Binder design against a Streptomyces hydroxymyristoyl-ACP dehydratase

The binder covers a mixed surface on hydroxymyristoyl-ACP dehydratase from Streptomyces: a helix bearing both nonpolar and polar side chains, neighboring strands, and loops that present aromatic rings and prolines. All structures and binding effects described here come from computation, and none has been measured.

The target sequence is: MGTTTYPVRPGARRMPLVAVDDVRAAGKGFVGRKTIDPGDPYLRGHFPSLTVYPGVFLVESLQQMLEVHLDGALGGVELVELGSVRFSRPALAGDEVVIEAEVDGDRGRLVTKATCSSGGQRLARITATWRCRP

The starting minibinder, 88 residues long, is: SEDKFPIHIIVQRYPSGIIEVDAIVTSNVSRDEVIEAIKEALREVGIDPDSEELQEQLKEIPDFKSNGKVIIALLVEPGGSFVLRVLR

Modelled complex:
């Protein structure tokens, strides 16, 4: 039967970014995937010859993947601190982004150490601290 | 929130020549504060923060009265064109 749907009205100009396709557990963390959709409303209007998934959208992907990993915790998580972020290479339309994250801590303070890659090439490293919402 | 820095700025130069100036806003701050932080980052990388094209794009930045996370991505191509994206 149907899965999660986002509310969409005919003619709406804005839709929530869906920054995760799949998450599976791996050790104490997870591996998440997102294929960059060139038709995504948040990516429209990019430069004529190149559609870029902004590096900071990888932080949104990490958050959404963490929320899926935590079994969709009802309040989700909030970003407490962005410890370090290094973007090496942009993700482009059509790329499959893989985020491998180690997760440490508890609901009051979770730390993710994530490596983002596509096609075996590193896109980013992100360390962030989160708190589960009540 | 326990976030000590309500505005996180990240600047990235790509081999293509594209410059990305990102802002992550994690607490309720004024729109003007966020815009000024972005402009200062642009000055640091040698981009004119007062160009007419940029001013039109900055109009898309909302008033940050919400307690949620807001992500802003500003992409600048070598020719000076801007693309702004805002996630709430």
């Amino acid at each position: 039967m149907g899965t999660t749907t986002y509310p969409v009205r005919p003619g709406a100009r804005r839709m929530p970014l869906v920054a995760v396709d799949d998450v599976r557990a791996a050790g104490k963390g997870f591996v998440g995937r997102k294929t960059i959709d060139p038709g995504d409303p948040y990516l429209r209007g990019h430069f004529p010859s190149l559609t870029v998934y902004p590096g900071v959208f990888l932080v949104e992907s990490l958050q959404q993947m963490l929320e899926v990993h935590l079994d969709g915790a009802l309040g989700g998580v909030e970003l407490v601190e962005l410890g370090s972020v290094r973007f090496s290479r942009p993700a482009l339309a059509g790329d499959e982004v893989v985020i491998e994250a180690e997760v440490d801590g508890d609901r009051g303070r979770l730390v993710t150490k994530a490596t983002c890659s596509s096609g075996g090439q590193r896109l980013a490293r992100i360390t962030a601290t989160w708190r589960c919402r009540p | 929130s326990e976030d000590k820095f309500p505005i996180h700025i990240i600047v990235q130069r790509y081999p293509s020549g594209i410059i990305e100036v990102d802002a992550i806003v994690t607490s309720n701050v004024s729109r003007d504060e966020v815009i000024e932080a972005i402009k200062e980052a642009l000055r640091e990388v040698g981009i004119d923060p007062d160009s007419e094209e940029l001013q039109e794009q900055l109009k898309e930045i909302p008033d940050f009265k919400s307690n949620g996370k807001v992500i802003i991505a500003l992409l600048v191509e070598p020719g000076g064109s801007f693309v702004l994206r805002v996630l709430r």

The binder lays four strands against this surface. Its I24, I71 and A73 cover a nonpolar patch formed by target P54, V56, F57 and V59, while its L75, E77 and V83 gather around target F47. Each design below mutates the binder and is compared with the parent sequence, meaning the best design up to that point.

E77R is predicted to weaken binding and is set aside. On the binder's third strand, glutamate and arginine both rest against target F47. The mutation reverses the charge and lengthens the side chain, but the preserved contact does not explain the loss.

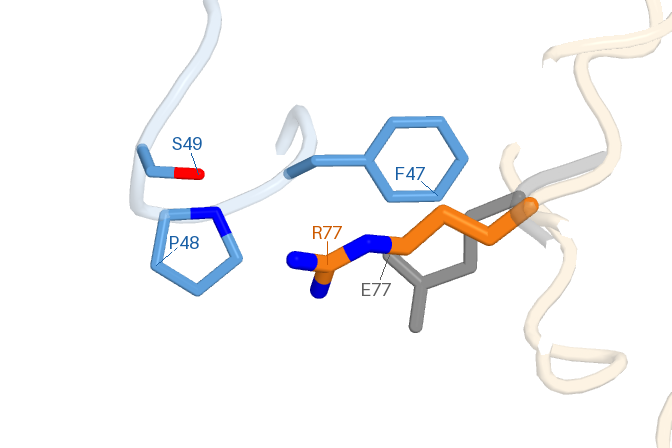
E77R is shown with the old side chain in gray, the new one in orange, and target F47, P48 and S49 in blue. Only one of the repeated predictions is pictured each time, with dashes for its possible hydrogen bonds; some don't hold up in repeat predictions, and the text doesn't count them.

R85Q gives a poorer predicted binder, so arginine stays. On the fourth strand, glutamine keeps arginine's hydrogen bonds to the backbone of target Y42 and R44, as well as its packing against F57. However, the binder shifts and its T26 leaves target L79. The shorter, neutral side chain may satisfy the same partners only at a cost to the overall fit.

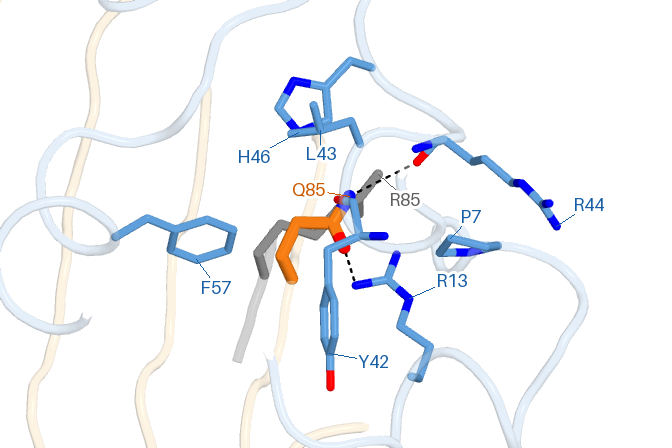
R85Q is shown with nearby target residues including Y42, R44, H46 and F57.

E77T leaves predicted affinity about the same and is not adopted. Threonine still touches target F47, suggesting that a small polar residue can serve here without a negative charge.

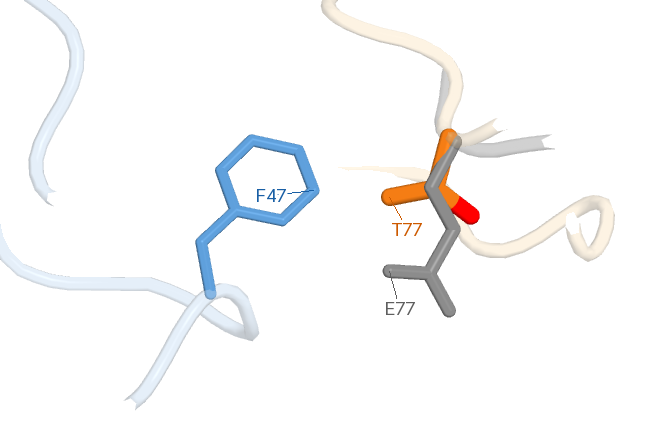
E77T is shown beside target F47.

Q12G is predicted to strengthen binding and enters the parent sequence. Glutamine on the first strand lies against target F87 and hydrogen-bonds to its backbone, whereas glycine hardly reaches it. Elsewhere, binder H8, I10 and Y14 gain packing against target L79, V56 and F87, respectively, although binder T26 loses L79. Removing a side chain may let the strand settle closer, outweighing the lost hydrogen bond.

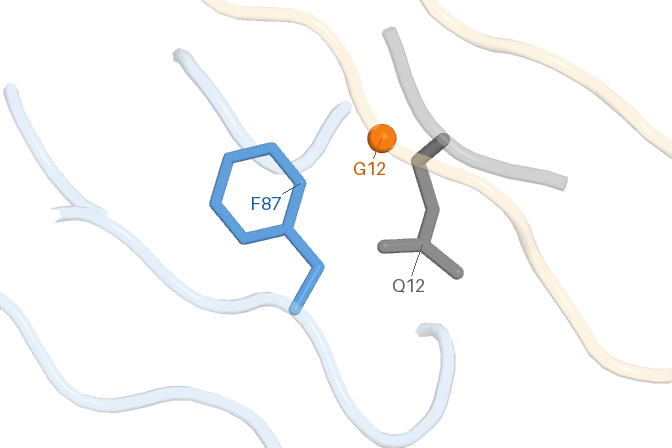
Q12G is shown beside target F87.

With P15K, predicted affinity rises, and the mutation is carried forward. Both proline and lysine only graze target S88 from a binder loop. The new contacts appear elsewhere, between binder L75 and target P54 and between binder L87 and target P16. Proline restricts the backbone, so replacing it may allow the strands to sit more snugly.

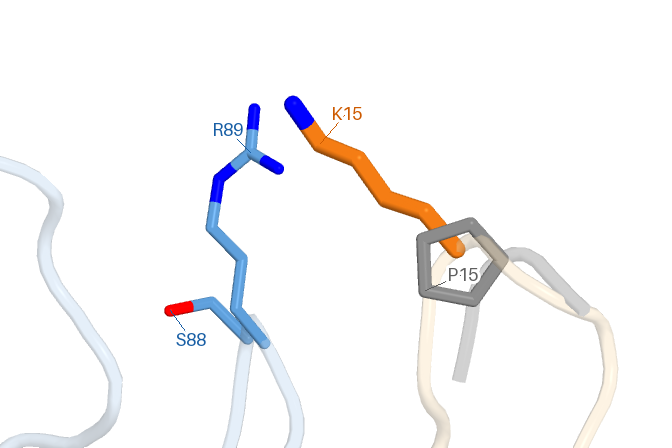
P15K is shown with target S88 and R89.

G12R+V83S brings a predicted gain and becomes the parent sequence. Arginine restores packing against target F87 and reaches the backbone of R89 with a hydrogen bond, a job suited to its long stem and polar tip. On the fourth strand, serine retains valine's contact with target F47 but gives up H46. The binder shifts, bringing its K4 against target V80 and into a salt bridge with E78, while its I10 and Y14 lose some packing. Because the mutations arrive together, neither can be credited alone.

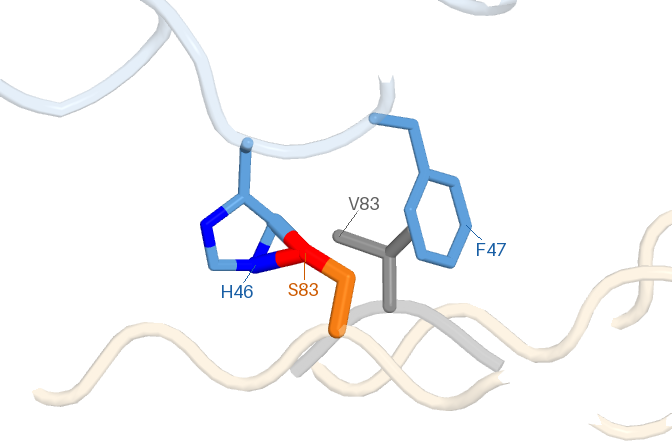
V83S is shown with target H46 and F47.

E77L causes a large predicted loss and is discarded. Glutamate lies against target F47, but leucine finds no lasting partner. The binder moves, losing the packing of its K4 against target E78 and V80 and the backbone hydrogen bond from its F5 to V80. A hydrophobic residue placed near an aromatic ring does not necessarily pack against it.

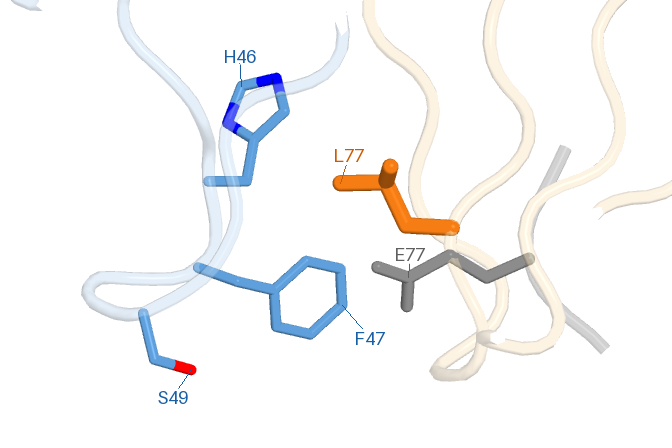
E77L is shown with target H46, F47 and S49.

S81E makes little difference to predicted binding, and the parent sequence stands. The longer glutamate on the fourth strand reaches target F47, which serine only brushes, and binder L75 picks up target V52. The cost of partly shielding a charge from water may offset this extra packing.

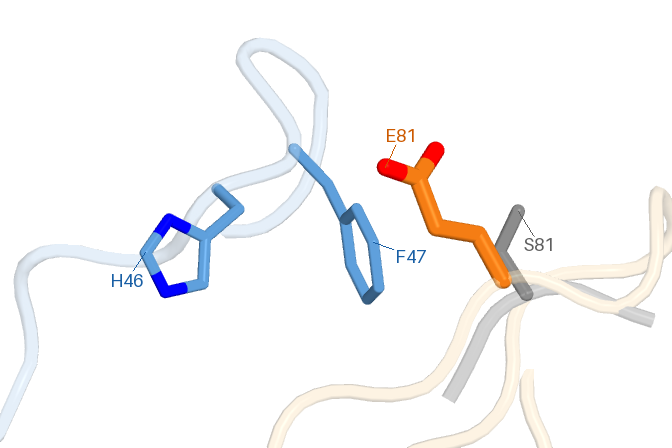
S81E is shown with target H46 and F47.

With G68P+E77L, predicted affinity falls sharply, and neither mutation is kept. Binder loop position 68 has no stable contact with the target as glycine or proline. Leucine at 77 trades target F47 for a glancing touch on L50, and binder K4 again loses packing. Since E77L alone produces a large predicted loss, the proline need not be responsible, though it offers no rescue.

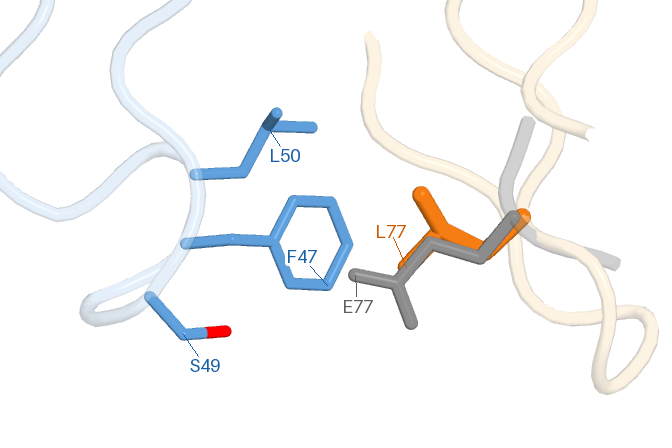
E77L is shown with target F47, S49 and L50.

E77K leaves predicted affinity essentially unchanged and is not retained. Lysine preserves the contact with target F47 despite its opposite charge. Like glutamate, it has a hydrocarbon stem that can lie against a ring and a tip that can stay in water. Positive charge alone is therefore an unlikely explanation for the E77R result, although that design had a different parent sequence.

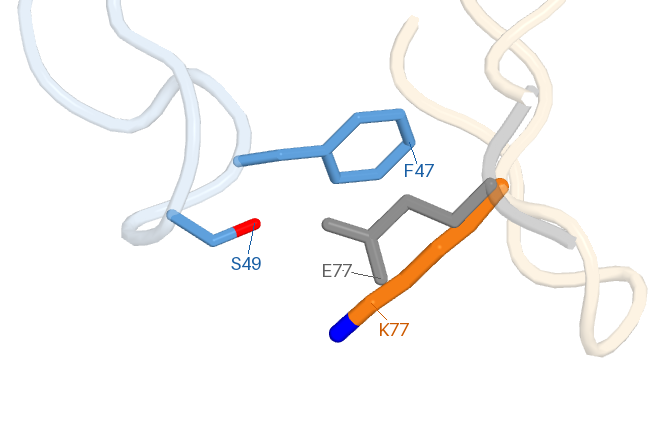
E77K is shown with target F47 and S49.

D3E is about neutral for predicted binding, so aspartate remains. In this loop near the binder's amino terminus, aspartate forms a salt bridge with target R131, while glutamate has no consistent partner. Binder K4 loses its salt bridge with target E78 but also escapes the like charge of R131. These changes may partly cancel, or the charge pairs may contribute little.

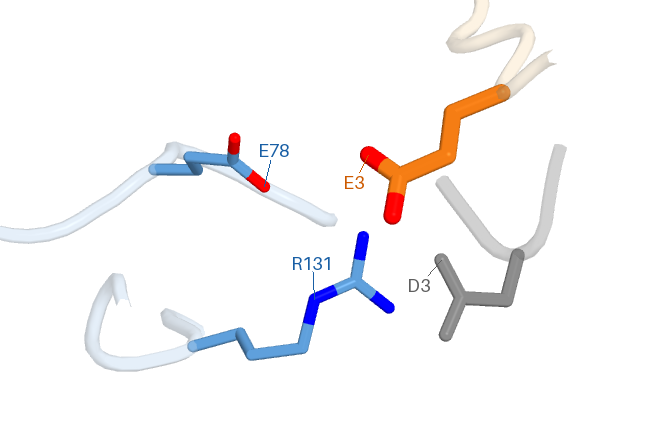
D3E is shown with target E78 and R131, with the old binder superimposed on the new pose.

E77Y is a much poorer predicted binder and is dropped. Tyrosine still meets target F47, and binder L75 gains V52, but binder K4 comes away from target E78 and V80. As with leucine, a bulky, less polar residue here seems to disturb distant parts of the interface, although the local contacts do not show why.

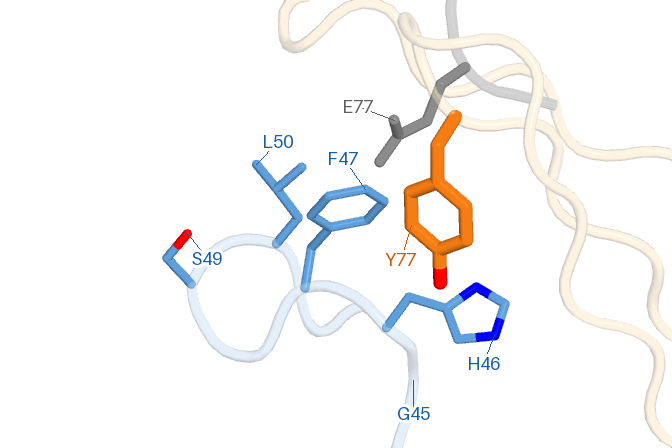
E77Y is shown with target G45, H46, F47, S49 and L50.

R12Y is predicted to weaken binding greatly, and arginine stays. Tyrosine keeps the packing against target F87 but hydrogen-bonds to the backbone of F87 instead of R89, as the original glutamine does. Binder E20 gains a hydrogen bond to target V56, yet binder K4, F5 and Y14 lose contacts with E78, V80 and V52, respectively. Both glutamine and tyrosine may hold the strand in a less favorable position than glycine or arginine allows.

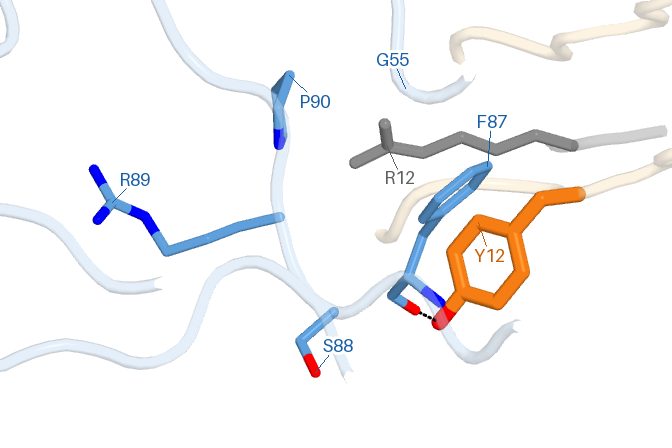
R12Y is shown with target G55, F87, S88, R89 and P90.

F5K has no appreciable effect on predicted affinity and is not carried forward. The binder loop loses phenylalanine's packing against target E81 but keeps its hydrogen bond with V80. That bond joins the two backbones, which probably explains why such different side chains are tolerated.

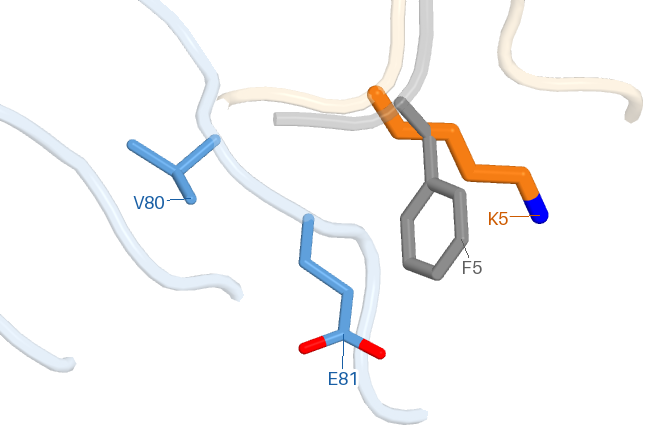
F5K is shown with target V80 and E81.

For K69R+E77L, predicted affinity decreases steeply, and the design is rejected. In the parent sequence, binder loop residue K69 forms a salt bridge with target E60 and a hydrogen bond with Q63, while E77 touches target F47. The mutant cannot be placed reliably on the target, so its contacts are unknown. E77L may account for much of the loss, and the effect of K69R alone is untested.

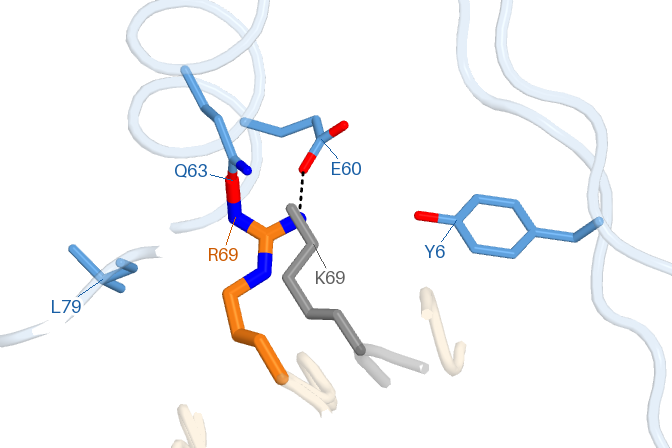
K69R is shown with target Y6, E60, Q63 and L79.

F82A yields neither a clear predicted gain nor a loss, leaving the parent sequence in place. This fourth-strand phenylalanine does not steadily engage the target, and alanine only skims H46 and F47. Binder R85 loses its packing against target H46, apparently at little cost.

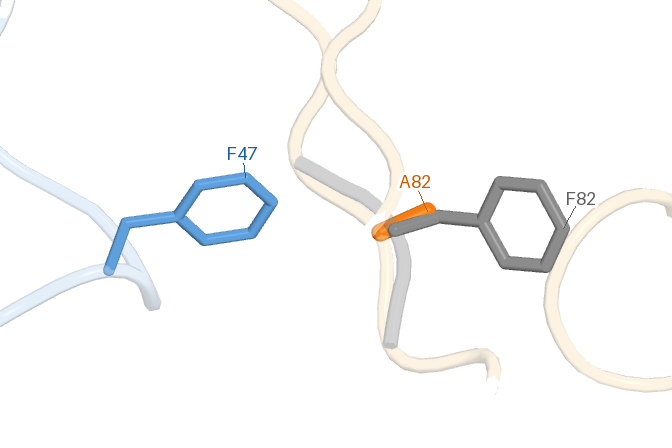
F82A is shown beside target F47.

The best design overall carries Q12R+P15K+V83S, with position 12 changed by way of glycine. It is a far better predicted binder than the starting design, and its interface is modelled with confidence.

Its sequence is: SEDKFPIHIIVRRYKSGIIEVDAIVTSNVSRDEVIEAIKEALREVGIDPDSEELQEQLKEIPDFKSNGKVIIALLVEPGGSFSLRVLR

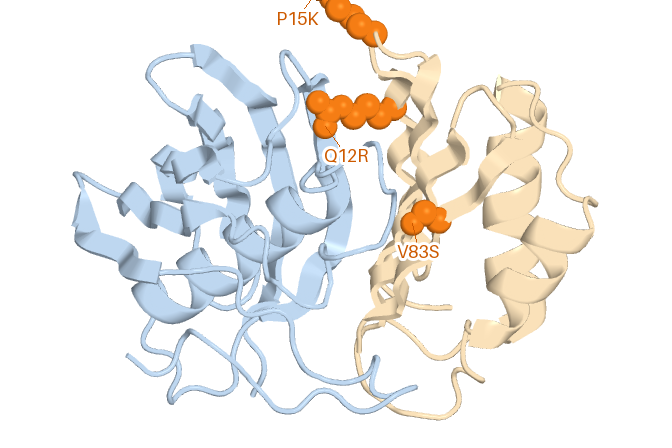
The final complex is shown with the target in pale blue, the binder in pale orange, and the side chains from Q12R+P15K+V83S as orange spheres.

The predictions favor a binder that covers the target's nonpolar patch around P54, V56 and F57 with aliphatic side chains, here I10, I24, I71, A73 and L87. Polar groups complete the fit: binder E20 and D22 hydrogen-bond to the backbone at the start of the target helix, and K69 pairs with target E60. These roles rest on modelled contacts, since none of these positions is mutated alone.

Among the tested positions, the predictions favor long hydrogen-bond donors that reach the target backbone, with arginine at 12 for target R89 and at 85 for target R44. They prefer lysine to proline at 15 and accommodate serine at 83 alongside R12. Beside target F47, position 77 accepts glutamate, threonine or lysine, while leucine, tyrosine and, less severely, arginine are best avoided, as are tyrosine at 12 and glutamine at 85. Positions 3, 5, 81 and 82 tolerate the substitutions tried. On this surface, predicted affinity appears to depend more on how the whole binder sits than on adding any single contact.